# Side-chain substitutions in a nanobody designed against a HigA-family antidote protein

The target is an addiction module antidote protein of the HigA family from Leptolyngbyaceae, possibly a single domain of the full protein.

Target sequence: MTETRFNHLPLCDRPMPAAEVIKDMYMEDMSGAQLATAIDVSASTVSRMLNGKSALTPELAIKICAHIGGSPAVLMRIETEYRLAIAQLETDTSKIKPRELVTA

The site considered here consists of helices and adjoining loops from two stretches of the target, roughly residues 11–26 and 69–81. The binder is a nanobody (VHH), numbered sequentially along its chain rather than by an antibody scheme.

Starting sequence: QVQLVESGGGLVQPGGRLRLSCAASGFTGPILFMQWYRQSPGTERELVAAILESDGFTDYGDSVKGRFTISRDNAKTTVYLEMNSLKPEDTATYYCSAWTRRRQYWGRGTQVTVSS

Backbone model:
Amino acid sequence: MTETRFNHLPLCDRPMPAAEVIKDMYMEDMSGAQLATAIDVSASTVSRMLNGKSALTPELAIKICAHIGGSPAVLMRIETEYRLAIAQLETDTSKIKPRELVTA
Amino acid sequence: QVQLVESGGGLVQPGGRLRLSCAASGFTGPILFMQWYRQSPGTERELVAAILESDGFTDYGDSVKGRFTISRDNAKTTVYLEMNSLKPEDTATYYCSAWTRRRQYWGRGTQVTVSS
């Protein structure tokens, strides 16, 4: 499902979860169920990640890339940037005061 | 129109060095990351190097770690692959790839031949 909370940004600036990269770059001729079987994880684990219900984990990224190629490090960097962008929309910091620095 | 143009390939002796360039043009939005792949006849395409455009994070395939370096220019319109300590097994067609939002672009490739 498409995240809409970034629609105020130009299309080229909207953050993207690693699941979209995995689907569009690497899974042209493979189903999520086939991927799950190939890497020995449950179909529900792969499905939840690909559908945005869970975050891509480092272990899963490594297993996926071992089978379909790509860079787990790049995928994890993309995922982290996406999750931070989502968290920034959802996290209220208005009651958190910056630390006051002690000066001489 | 979007283009990725590789250059810098050629014939080199083992132990030599080459620098590949990939010039990106015609993109209307930011490139999320760029990659170098290579392929020899009869083999699958292999990831060589990747660079994430947002912060410059890099990653490399195991066979080239320590020998190859990916980098970009300040304007982020050209990506380089510095190849050192070249071996005959590095002989391949090298492809530049750029990923934007949900679309991957490929260059036409440049040939690198390391003669024994």

All structures and outcomes here are computed predictions, not measurements. Each trial alters the reference, the best design up to that point. The first reference is the starting design, which the model cannot place reliably on the target.

## Across the three CDR loops

The first trial puts leucine in place of Phe57 in CDR2, whose contacts are unknown without a reliable pose. The predicted effect is negative. The variant is equally hard to place, so no contact explains the result.

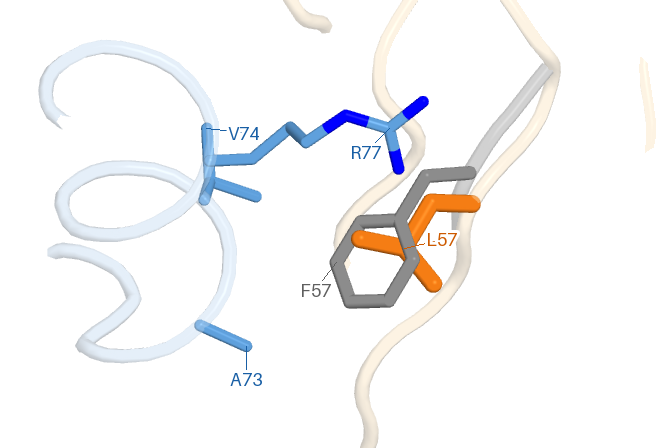
Leucine in place of Phe57 near target Ala73, Val74 and Arg77, with the old side chain gray, the new one orange and target residues blue. Dashes in these pictures mark polar contacts in a single prediction; only those that persist from model to model count as bonds in the text.

Next comes threonine in place of Asp55, another CDR2 residue with no assignable partners. The predicted effect is neutral. The charge is gone and the pose remains uncertain.

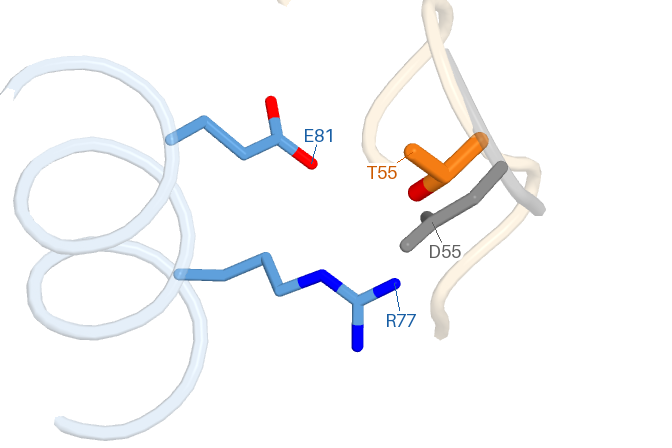
Threonine in place of Asp55, with target Arg77 and Glu81.

In CDR1, histidine is tried in place of Gly29, whose surroundings are also undefined. By the model, binding is about as likely as before. The histidine finds no consistent partner on the target, which may be why it matters little.

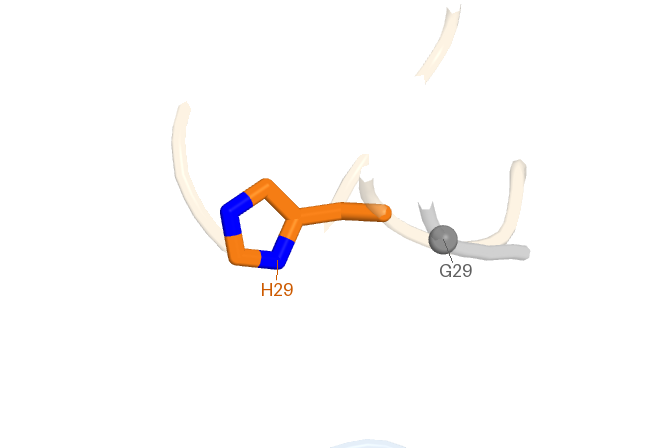
Histidine in place of Gly29, with no target residue near enough to draw.

Valine in place of Arg101 exchanges a long, charged CDR3 side chain of unknown contacts for a short, nonpolar one. This variant is less likely to bind, by the model. Its pose is unresolved, leaving the cause open.

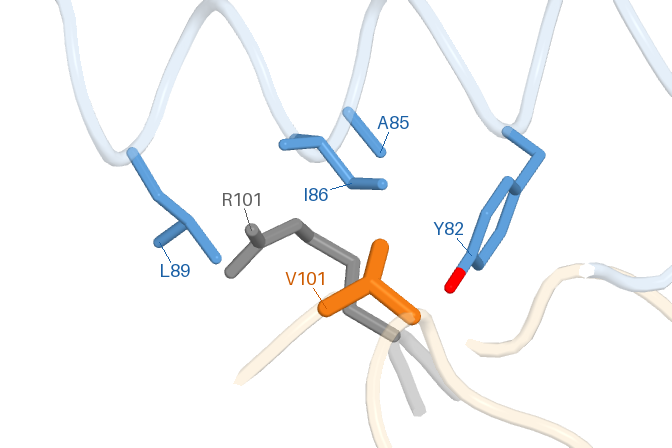
Valine in place of Arg101, with target Tyr82, Ala85, Ile86 and Leu89.

The fifth trial has serine in place of Asp55, still without known partners. The prediction hardly moves. As with threonine, no dependable pose emerges, so these results say little about the aspartate's role in a formed interface.

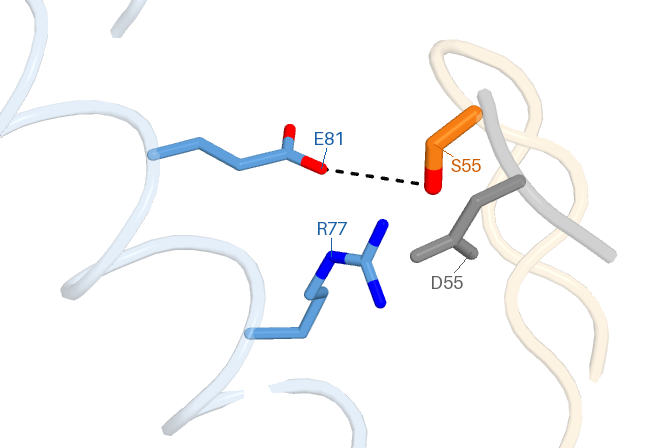
Serine in place of Asp55, with target Arg77 and Glu81.

Serine in place of Pro30 in CDR1 is then combined with leucine in place of Phe57, neither original residue having defined contacts. Together they have a negative predicted effect. The pose stays uncertain, and the serine's share is unknown, since the leucine is already unfavorable alone.

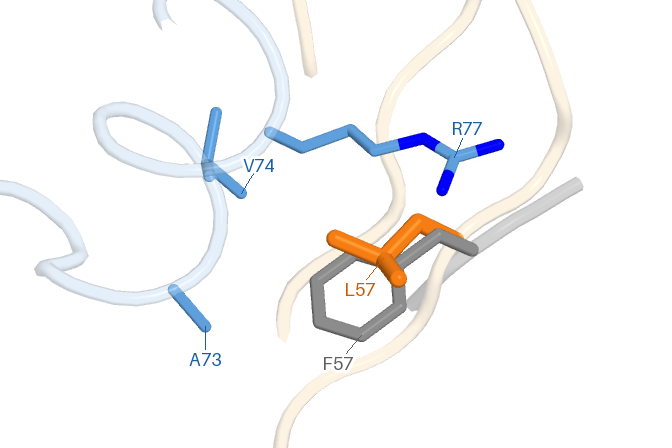
Leucine in place of Phe57, with target Ala73, Val74 and Arg77.

The seventh trial sets arginine in place of Ser54 in CDR2, again with no earlier contacts to compare. Here the predicted effect is positive, and the variant becomes the reference. The model now positions the binder, with the arginine grazing target Asp13, Arg14, Pro15 and Glu81. A long, positive side chain plausibly suits the nearby acidic groups, though such light contact is only a partial explanation.

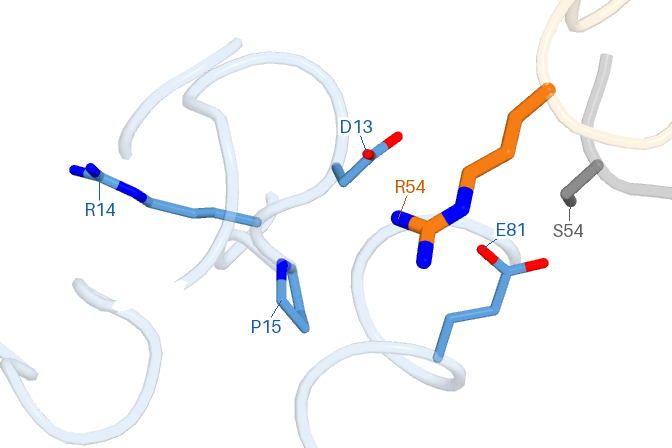
Arginine in place of Ser54, with target Asp13, Arg14, Pro15 and Glu81.

## The helical faces around target Val21 and Ile78

In CDR3, tyrosine is tried in place of Trp99, which rests against target Val21, Asp24 and Met25. The model finds binding more likely, and the substitution is carried forward. Tyrosine keeps those contacts, reaches target Met16 and forms a hydrogen bond with Asp24. A ring tipped with a hydroxyl appears well matched to a nonpolar patch with an acidic edge.

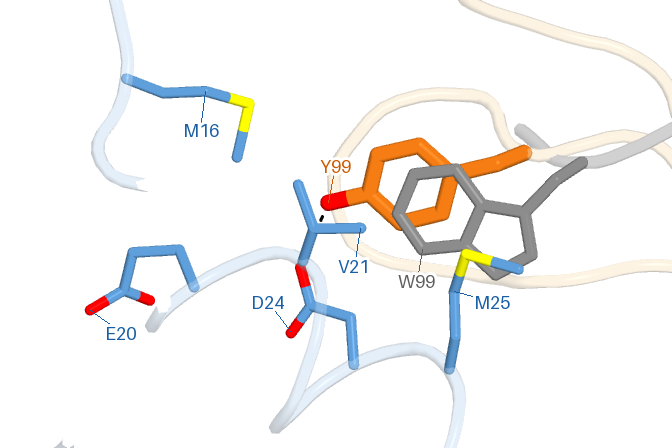
Tyrosine in place of Trp99, with target Met16, Glu20, Val21, Asp24 and Met25.

The next trial places tyrosine at Leu52, a CDR2 residue lying against target Arg77. Its predicted effect is positive, so Tyr52 joins the reference. The ring spans target Arg77, Ile78 and Glu81, with a hydrogen bond to the glutamate. The gain probably comes from covering more of the helix while supplying a polar group that leucine lacks.

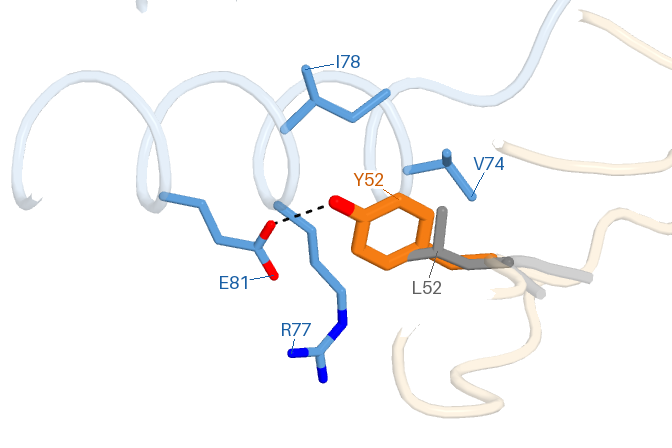
Tyrosine in place of Leu52, with target Val74, Arg77, Ile78 and Glu81.

Leucine in place of Phe57 is tried again, now that the phenylalanine is modelled against target Ala73, Val74 and Arg77. The variant is much less likely to bind, by the model, and can no longer be placed reliably. In this background, the pose may depend on the ring's broad contact with the helix.

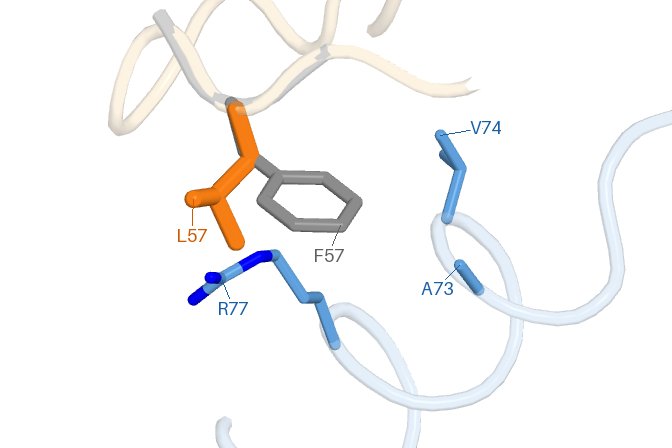
Leucine in place of Phe57, with target Ala73, Val74 and Arg77.

Two CDR1 substitutions follow together: serine in place of Leu32 and tryptophan in place of Phe33. The leucine brushes target Met16 and Ile78, while the phenylalanine sits among target Val21, Met25, Val74 and Ile78. The predicted effect is strongly negative, and the pose dissolves. Lost nonpolar contact at position 32 or crowding at 33 could be responsible, but the trial cannot separate them.

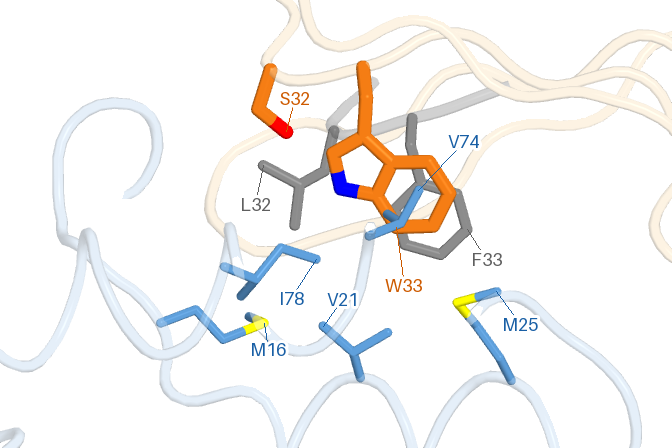
Serine in place of Leu32 and tryptophan in place of Phe33, with target Met16, Val21, Met25, Val74 and Ile78.

Methionine in place of Gln104 alters a CDR3 residue that touches target Met25. By the model, this design is more likely to bind, and it becomes the reference. The partner is still Met25, which suggests that a flexible, nonpolar side chain suits it better than a polar amide does.

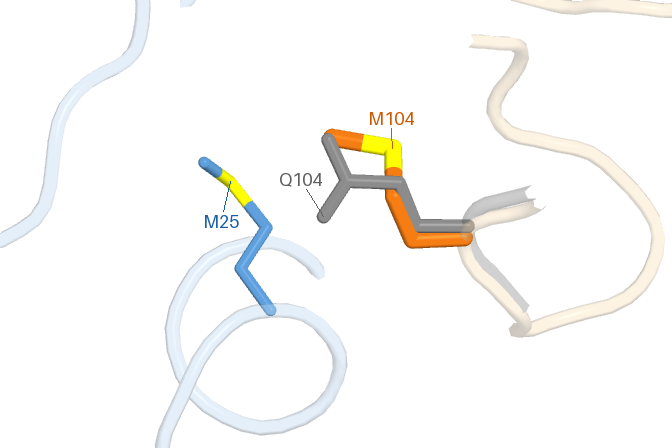
Methionine in place of Gln104, with target Met25.

The thirteenth trial pairs leucine in place of Phe57 with alanine in place of Thr100 in CDR3. The phenylalanine lies along target Ala73, Val74 and Arg77, and the threonine has no persistent target contact. The predicted effect is positive, and both substitutions are kept. Leu57 retains Ala73 and Arg77 but loses Val74, while Ala100 also stays clear of the target. These contacts do not explain the gain. Leucine was unfavorable in earlier backgrounds, so its effect seems to depend on context, perhaps Ala100 or Met104, and neither new substitution can be credited alone.

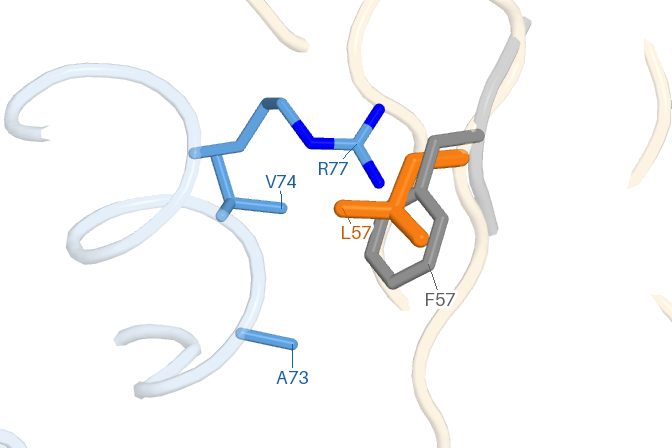
Leucine in place of Phe57, with target Ala73, Val74 and Arg77.

## From target Ser71 to Glu81

Tryptophan is introduced in place of Asp59 in CDR2, which hydrogen-bonds to target Ser71 and touches Ala73. Predicted binding becomes far less likely. The tryptophan contacts target Ser71, Pro72 and Ala73, but the hydrogen bond is gone. Added bulk seems a poor exchange for a compact polar partner at the start of this helix.

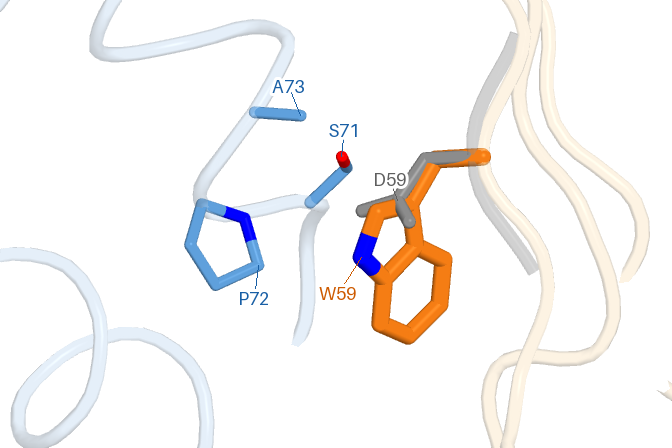
Tryptophan in place of Asp59, with target Ser71, Pro72 and Ala73.

Tyrosine in place of Phe33 adds a hydroxyl to a ring that now contacts target Val21, Val74 and Ile78. The predicted effect is negative. The partners are unchanged, so the likely cost is holding a polar group in nonpolar surroundings without a hydrogen bond to the target.

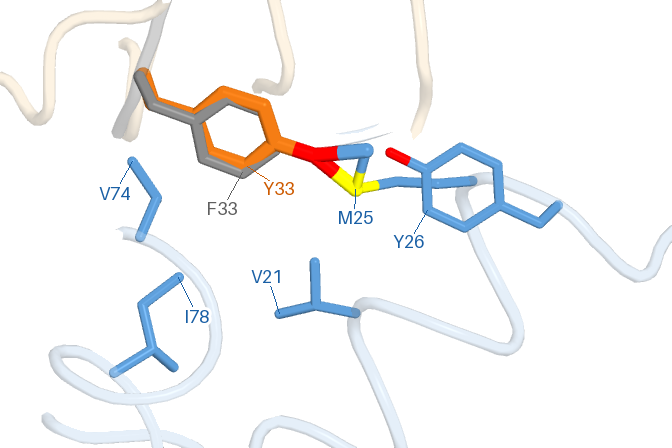
Tyrosine in place of Phe33, with target Val21, Met25, Tyr26, Val74 and Ile78.

Next is tryptophan in place of Asp55, which in this reference forms a salt bridge with target Arg77 while lying near the like-charged Glu81. The model gives a strongly negative effect. Tryptophan covers target Arg77, Ile78 and Glu81 and hydrogen-bonds to the last, but the salt bridge disappears. Binder Pro30 also loses target Leu11, and binder Arg54 loses its hydrogen bonds to the backbone of target Cys12 and Arg14. As small neutral residues changed little earlier, albeit without a reliable pose, disruption by the large ring may matter as much as the missing charge.

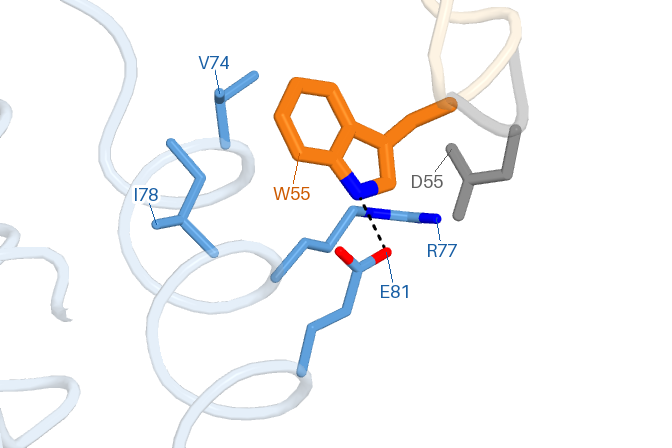
Tryptophan in place of Asp55, with target Val74, Arg77, Ile78 and Glu81.

## Charged contacts along the target's N-terminal stretch

Leucine is tried in place of Arg54, which by now hydrogen-bonds to the backbone of target Cys12 and Arg14 and forms a salt bridge with Glu81. The variant is less likely to bind, by the model. Leucine only skims Glu81, and binder Pro30 again parts from target Leu11. Together with the earlier serine, this suggests that the position needs arginine's reach, charge and hydrogen-bond donors to link the two stretches of the site.

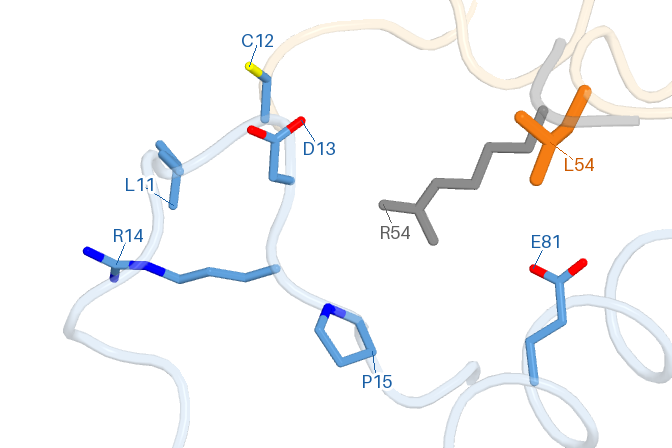
Leucine in place of Arg54, with target Leu11, Cys12, Asp13, Arg14, Pro15 and Glu81.

In CDR3, lysine is tried in place of Arg102, which lies against target Met16 and Asp24 and forms salt bridges with Glu20 and Asp24. The predicted effect is negligible, and the reference keeps arginine. Lysine preserves both salt bridges while giving up Met16, so the positive charge probably matters more than the shape of the side chain.

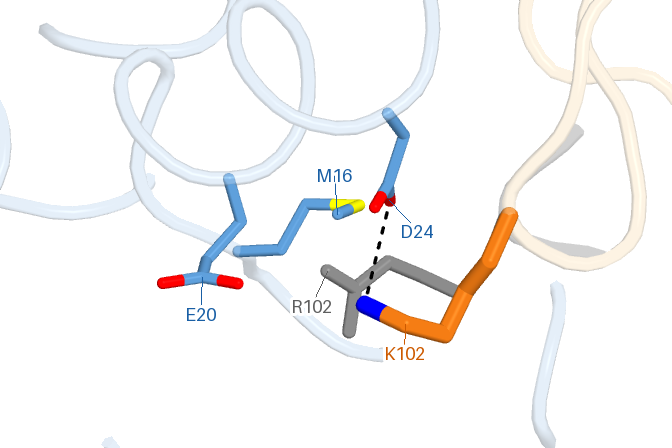
Lysine in place of Arg102, with target Met16, Glu20 and Asp24.

## What the target asks of a binder

The best design overall comes from the thirteenth trial and carries Tyr52, Arg54, Leu57, Tyr99, Ala100 and Met104. By the model, it is far more likely to bind than the starting design, and its interface is predicted with confidence.

Final sequence: QVQLVESGGGLVQPGGRLRLSCAASGFTGPILFMQWYRQSPGTERELVAAIYERDGLTDYGDSVKGRFTISRDNAKTTVYLEMNSLKPEDTATYYCSAYARRRMYWGRGTQVTVSS

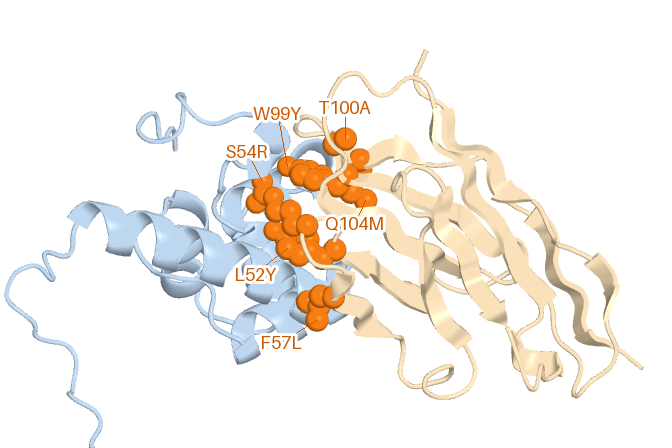
The final complex, with the target pale blue, the binder pale orange and the side chains that differ from the start as orange spheres.

The predictions favor a nonpolar center, with binder Phe33 against target Val21, Val74 and Ile78, Leu32 beside it, and Met104 on target Met25. Around it, binder Tyr52 and Tyr99 combine ring contacts with hydrogen bonds to target Glu81 and Asp24, respectively. Binder Pro30 meets target Leu11 and Cys12, and framework residues Tyr37 and Leu47 meet the loop at target Gly70, although no trial isolates their contributions.

Among the charged positions, the model prefers arginine at binder position 54, facing the target's Cys12–Arg14 backbone and Glu81, and accepts either arginine or lysine at 102, facing Glu20 and Asp24. Aspartates at 55 and 59 supply compact partners for target Arg77 and Ser71.

The predictions disfavor tryptophan at binder position 55 or 59, a hydroxyl on the ring at 33, the Ser32–Trp33 pair, leucine at 54 and, in the starting background, valine at 101. Position 57 presents a nonpolar side chain to target Ala73 and Arg77, but leucine is favored there only in the design that also carries Ala100 and Met104.